Designing a minibinder against a heme-binding protein

The surface that this binder covers on its target, a heme-binding protein, is made of helices, a strand and nearby loops. Nonpolar side chains form a patch there, bordered by several glutamates and a lysine. The 79-residue starting design lays its second helix across the patch, while its first helix brings charged side chains near the glutamates.

Target sequence: MPRTLNTLTLSDAKQMLQAGEAKAANLGIPYNIAVVDAGGALIAFTRQDGALAGSIDLAIGKAKTARLFDKTTEYLAELAQPGAPLFGIEQSNGGNVVIFGGGLPVKYDNQIIGAVGTSAGSVEQDIAVAVAAAEAISPNAKP

Starting binder sequence: SEAERKLAALLAKARSILREAREGRLSPRRAHAKYNLLDIYYDAYTDRLFKPVKRPRFQRRKRALEQVRREIEAFLRSQ

A model of the two together, with the target as the first chain:
């Protein structure tokens, strides 16, 4: 029997984008924000007016990386340094691994059901926007 | 140290979640979302940063965090 997997819906992703955009406005920085489903497929993306075009792929890549490894991209960055256990990880998966903060998995019912990725500011600002987006949904809430 | 800073940040966040939820300033749905995110960070840092530190003061703070996490879980189950 195949297993049933929970995943972020489009409605969830829209709420996450809205929360991330509100945090970005609080920071005064236009953002790229991406949400991927349980399979790592892009559900939704926003580029706020003036957000750096070079960060589009970074936001998407951070979301996909976070779901691919079920870790924050900040955590992966710490392990990817020279001499650390995962040095070179960014060359795996066809080179599609982003190793700096701003990517976070999203849990529901103790499962990872997708991820968010953000990019525009400092790593700390990217993480703050990603946190706001991830906190926007209530994965274990019952109807 | 990095371990101390990360542990302190997680403990502060966990205490805030529990306090705000108990006081009704944080809906059960929002408290659950914040707890799930806290858990992702806790899992990410436990093996690499927290387990290697053997100092008794650090271990007491780690146990304090684990206790607050259990209290959050119990609160959420009661909702």
């Amino acid at each position: 029997m195949p297993r049933t997997l929970n995943t972020l819906t489009l409605s969830d992703a829209k709420q996450m984008l809205q929360a991330g955009e509100a945090k970005a406005a609080n920071l005064g920085i236009p953002y790229n924000i991406a949400v991927v489903d349980a399979g790592g497929a892009l559900i939704a993306f926003t580029r706020q007016d003036g957000a750096l075009a070079g960060s589009i792929d970074l936001a998407i890549g951070k979301a996909k990386t976070a779901r691919l490894f079920d870790k924050t991209t900040e955590y992966l960055a710490e392990l990817a340094q020279p001499g650390a256990p995962l040095f070179g990880i960014e060359q795996s998966n066809g080179g599609n691994v982003v190793i700096f903060g701003g990517g976070l998995p999203v849990k529901y019912d103790n499962q990872i059901i997708g991820a968010v990725g953000t990019s525009a500011g400092s790593v700390e600002q990217d993480i703050a926007v990603a946190v706001a987006a991830a906190e926007a949904i209530s994965p274990n809430a019952k109807p | 140290s990095e371990a101390e800073r990360k542990l302190a940040a997680l403990l502060a966040k966990a205490r805030s979640i529990l306090r705000e939820a108990r006081e009704g300033r944080l809906s059960p749905r929002r408290a659950h979302a914040k707890y799930n995110l806290l858990d992702i960070y806790y899992d990410a840092y436990t093996d690499r940063l927290f387990k290697p530190v053997k100092r008794p003061r650090f271990q007491r703070r780690k146990r304090a965090l684990e206790q607050v996490r259990r209290e959050i879980e119990a609160f959420l189950r009661s909702q």

All structures and outcomes here come from computer prediction, and none has been measured in an experiment. Each variant mutates the binder and is compared with the current lead, the best design up to that point.

1. Is predicted binding impaired by Arg29Lys + Ala44Pro? Yes, severely. In the starting design, Arg29 hydrogen-bonds through its backbone to target Ser138, and Ala44 rests against target Tyr75. The variant cannot be placed reliably on the target. Proline may distort the second helix, which holds both positions, but the effects of the two mutations cannot be separated.

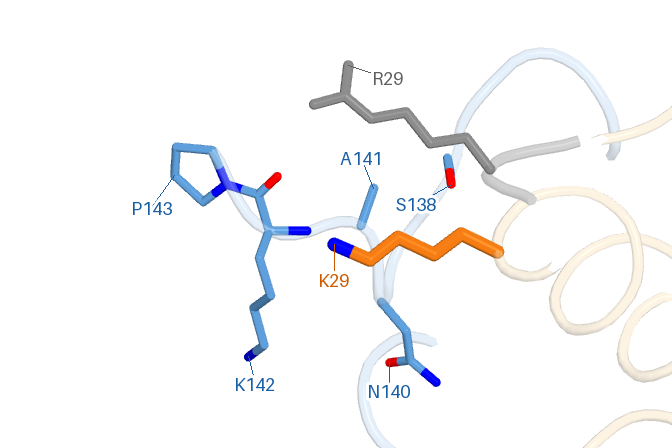
Arg29Lys is overlaid on the earlier pose near target Ser138 and Asn140, with the old side chain gray, the new one orange and target residues blue. The close-ups each come from a single predicted structure, whose polar contacts are dashed; only those that persist from model to model count as bonds in the text.

2. What is the expected effect of Tyr45His on binding? It is likely comparable to the current lead, which stays in place. Tyr45, on the second helix, only grazes target Glu74 and Glu78, and histidine makes no lasting contact. Some contacts disappear elsewhere, including the bond from binder Arg29 to target Ser138, at no evident cost.

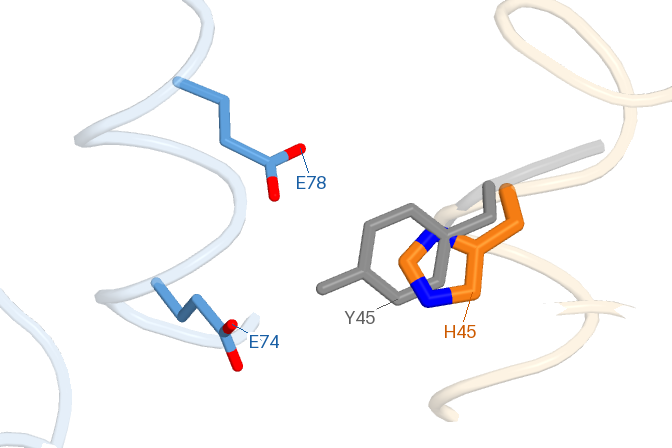
Tyr45His is shown beside target Glu74 and Glu78.

3. Is the binder predicted to bind better with Leu37Phe? No, far worse. Leu37 reaches from the second helix to target Leu104, Val131, Ala134 and Glu135. With phenylalanine, no dependable bound arrangement emerges, which suggests that the ring is too bulky for this space.

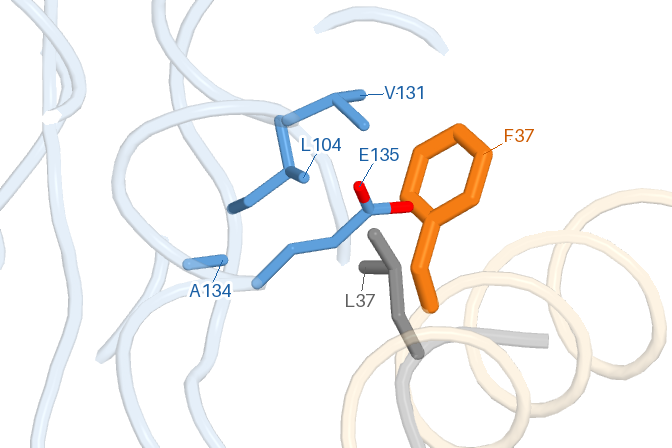
Leu37Phe is shown among target Leu104, Val131, Ala134 and Glu135.

4. Does Ile40Met impair modelled binding? Yes, greatly. Ile40, on the second helix, lies against Pro105 and Lys107 of the target's strand, and methionine leaves the binder's position uncertain. A compact, branched side chain may fit this strand better than a longer, flexible one.

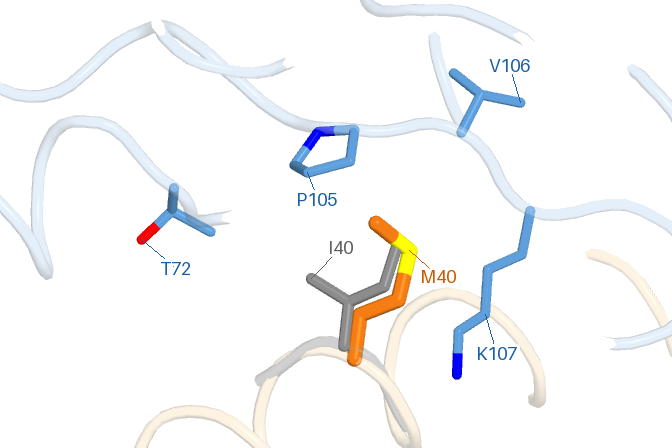
Ile40Met is overlaid on the earlier pose beside target Pro105, Val106 and Lys107.

5. How is Leu37Val expected to bind relative to the current lead? Likely far better, and it becomes the current lead. Valine keeps the contacts with target Val131, Ala134 and Glu135 but gives up Leu104. Binder Tyr41 now reaches target Val131, while binder Arg29 loses its bond to target Ser138. Given the phenylalanine result, a smaller side chain plausibly lets the helix settle more snugly.

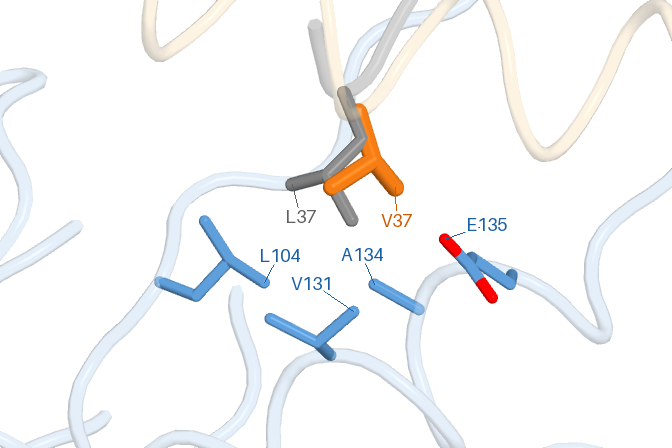
Leu37Val is shown among target Leu104, Val131, Ala134 and Glu135.

6. Does Arg48Trp + Lys51Arg give better predicted binding? No, about the same, so neither mutation is kept. At position 48 of the second helix, tryptophan gives up a salt bridge to target Glu78 and lies against Tyr75, Leu79 and Pro85, perhaps an even trade of charge pairing for nonpolar contact. Neither side chain at position 51 engages the target steadily.

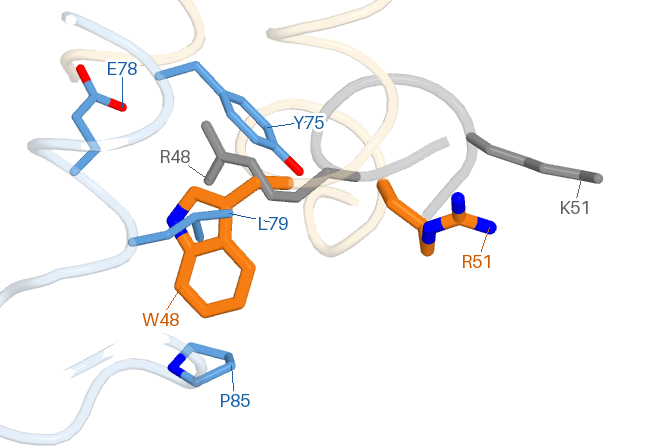
Arg48Trp + Lys51Arg is shown with target Tyr75, Glu78, Leu79 and Pro85.

7. Is computed binding impaired by Glu2Arg + Ala33Val? Not at all; it is enhanced, and both mutations join Val37 in the current lead. On the first helix, Glu2 sits near the like charge of target Glu78, whereas arginine forms salt bridges with both Glu74 and Glu78. On the second, Val33 keeps alanine's contact with target Glu135 and adds Ile137 and Pro139. Among other shifts, binder Lys6 gains a salt bridge to target Glu124, while binder Asp43 and Arg48 lose theirs. Either mutation, or both, could account for the gain.

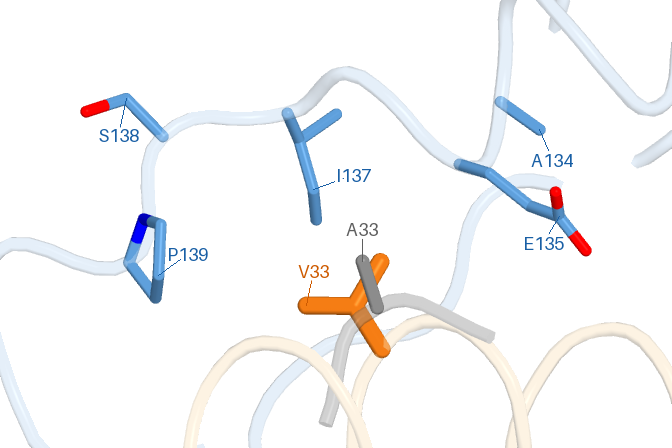
Ala33Val is shown beside target Glu135, Ile137 and Pro139.

8. What binding outcome is expected from Lys6Gln? It is likely impaired relative to the current lead. Lys6, on the first helix, pairs with target Glu74 and Glu124, while neutral glutamine finds no stable partner. Binder Arg2 and Tyr45 also lose their hold on target Glu74, so the lysine's charge may support a wider network.

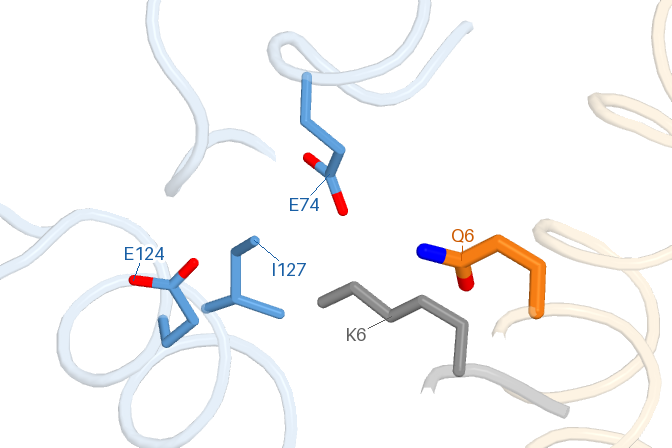
Lys6Gln is shown with target Glu74, Glu124 and Ile127.

9. Is the binder expected to bind better with Lys6Phe + Arg29Pro? No, far worse. Phenylalanine loses the salt bridges to target Glu74 and Glu124. In the current lead, Arg29 hydrogen-bonds to the backbone of target Pro139 and Asn140; proline cannot donate such bonds and merely rests on Pro139. Both losses may contribute.

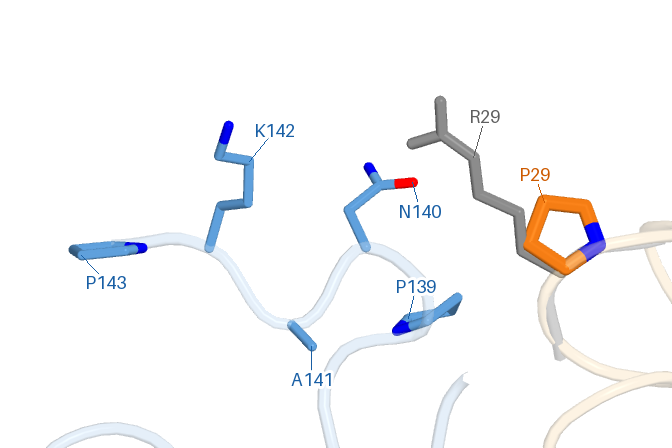
Arg29Pro is shown beside target Pro139, Asn140 and Ala141.

10. Is predicted binding weakened by Tyr45Val? Yes, it is weaker. In the current lead, Tyr45 lies against target Glu74 and hydrogen-bonds to it. Valine, shorter and lacking a hydroxyl, does neither, and contacts gained elsewhere do not compensate. Histidine may be tolerated in the starting design because the tyrosine is hardly engaged there.

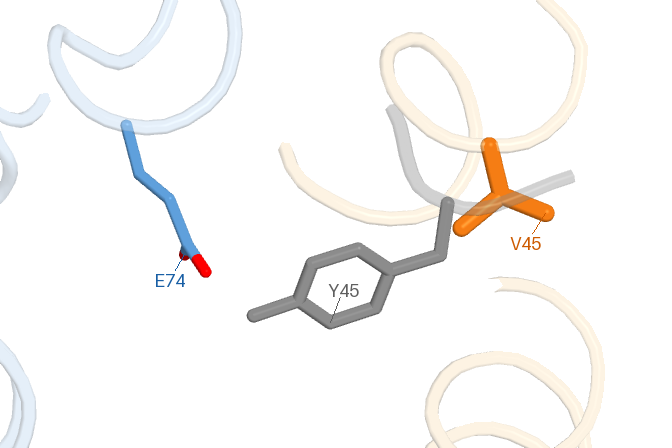
Tyr45Val is shown beside target Glu74.

11. How is Lys6Met + Lys13Arg expected to bind compared with the current lead? Likely worse. Arg13, on the first helix, preserves lysine's salt bridge to target Glu135, but Met6 loses those to target Glu74 and Glu124. The Lys6Gln result makes position 6 the likelier cause, although this pair does not isolate it.

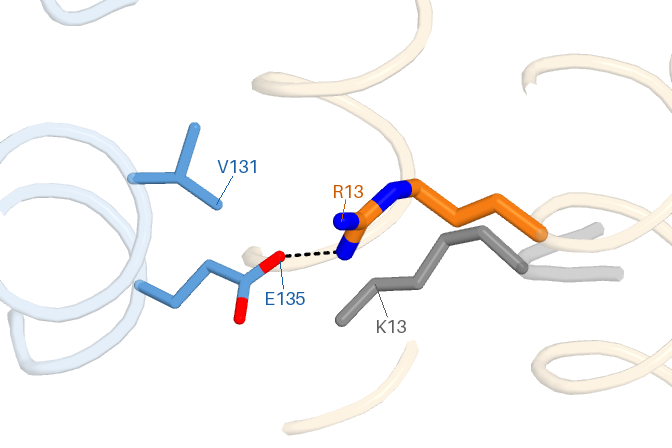
Lys13Arg is shown with target Val131 and Glu135.

12. Does modelled binding improve with Lys6Arg + Tyr45Lys? No, it worsens. Arg6 still pairs with target Glu74 but misses Glu124, and Lys45 does not replace tyrosine's hydrogen bond to target Glu74. Either change could be responsible, and simply adding positive charge near these glutamates appears insufficient.

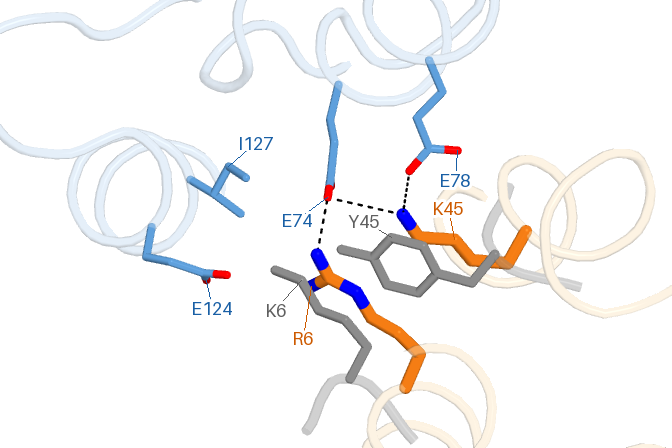
Lys6Arg + Tyr45Lys is shown with target Glu74, Glu78 and Glu124.

13. Is computed binding impaired by Arg2Ser? Yes, sharply. Arg2 bridges target Glu74 and Glu78, and with serine the binder has no reliable placement. Short and uncharged, serine presumably cannot stand in for those salt bridges.

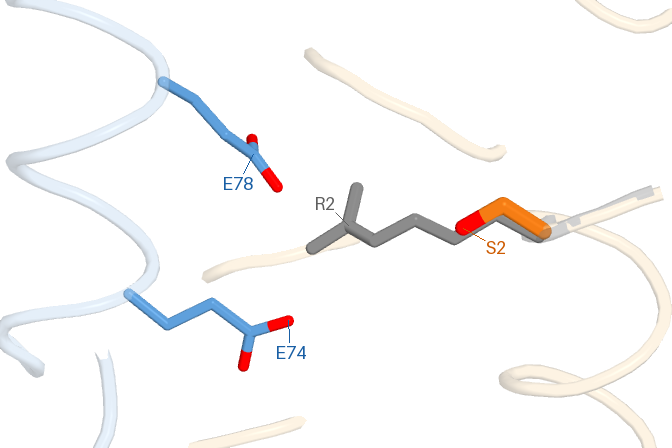
Arg2Ser is overlaid on the earlier pose near target Glu74 and Glu78.

14. What is Arg2Lys expected to do to binding? It likely leaves it comparable, and the current lead retains arginine. Lysine makes the same salt bridges to target Glu74 and Glu78, suggesting that either long, positive side chain serves here.

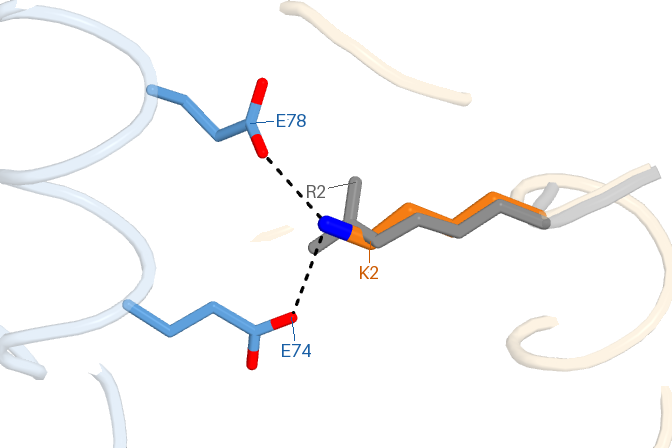
Arg2Lys is shown with target Glu74 and Glu78.

15. Is the binder predicted to bind better with Arg2Leu? No, far worse. Leucine forms neither of arginine's salt bridges and only brushes target Glu78. Together with serine and lysine, it points to a need for positive charge that nonpolar bulk cannot meet.

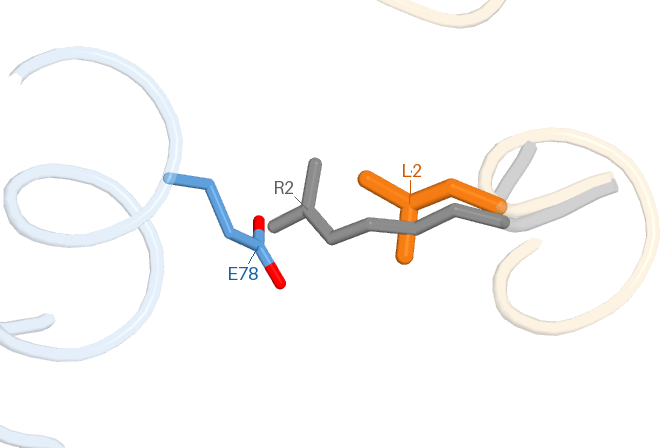
Arg2Leu is shown near target Glu78, with the earlier binder overlaid on the new pose.

16. Does Lys34Met impair predicted binding? Not at all; it enhances it, and this variant becomes the current lead. Methionine, on the second helix, still lies against target Glu135 but gives up lysine's salt bridge to it. The contacts alone do not explain the gain. Possibly a neutral side chain is easier to bury here, with binder Lys13 already pairing with that glutamate.

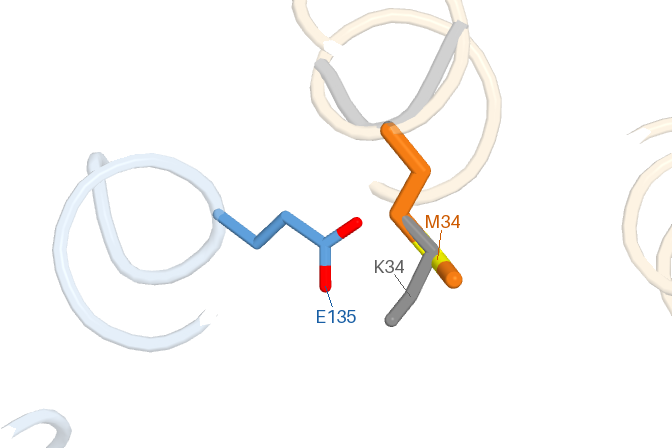
Lys34Met is shown beside target Glu135.

17. How is Arg48Tyr expected to bind relative to the current lead? Likely about as well, so arginine stays. Arg48 rests on target Tyr75 and Leu79, whereas tyrosine rests on Tyr75 and Glu78 and hydrogen-bonds to Glu74. As with tryptophan, one set of contacts seems to substitute for another.

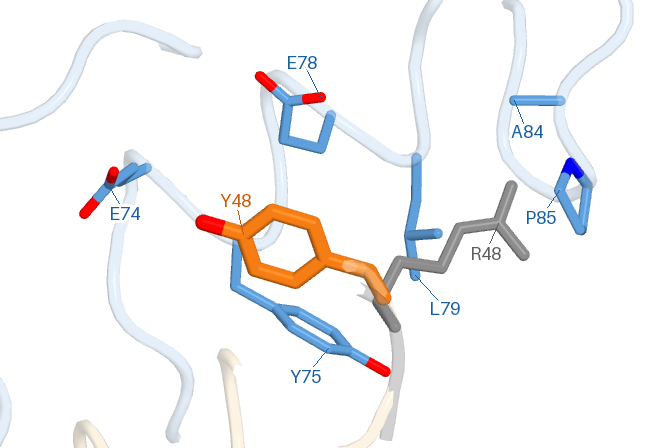
Arg48Tyr is shown with target Glu74, Tyr75, Glu78 and Leu79.

The best design overall carries Glu2Arg + Ala33Val + Lys34Met + Leu37Val. Its interface is modelled with confidence, and it is predicted to bind far better than the starting design.

Final binder sequence: SRAERKLAALLAKARSILREAREGRLSPRRAHVMYNVLDIYYDAYTDRLFKPVKRPRFQRRKRALEQVRREIEAFLRSQ

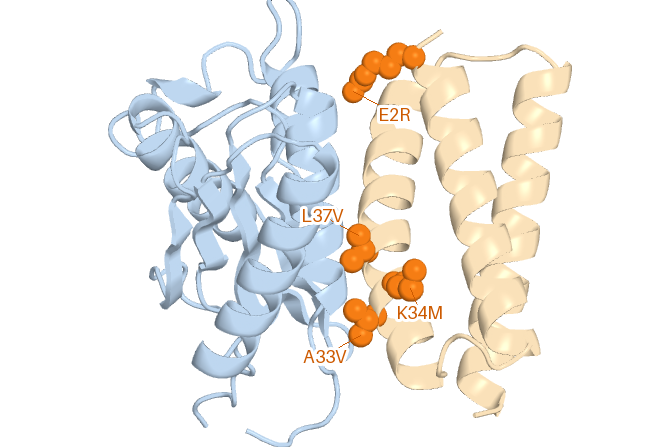
The final complex shows the target in pale blue and the binder in pale orange, with the side chains changed from the start as orange spheres.

Against this target, the predictions favor a closely fitted nonpolar face on the binder's second helix. Position 37 does best with a small valine against target Val131 and Ala134, and position 40 prefers isoleucine to methionine along the strand. Binder Tyr41, never varied, covers target Leu104, Ile127 and Val131. Beside target Glu135, methionine is favored over lysine at binder position 34, and valine fits at 33, though its own contribution is not isolated.

At the acidic border formed by target Glu74, Glu78 and Glu124, the predictions favor a binder with arginine or lysine at position 2, lysine at 6 and a hydrogen-bonding tyrosine at 45, while position 48 accepts arginine, tryptophan or tyrosine. They argue against a bulky ring at 37, uncharged side chains at 2 or 6, and removing Tyr45 once it is engaged. Proline in the second helix also looks risky, although it appears only alongside other mutations.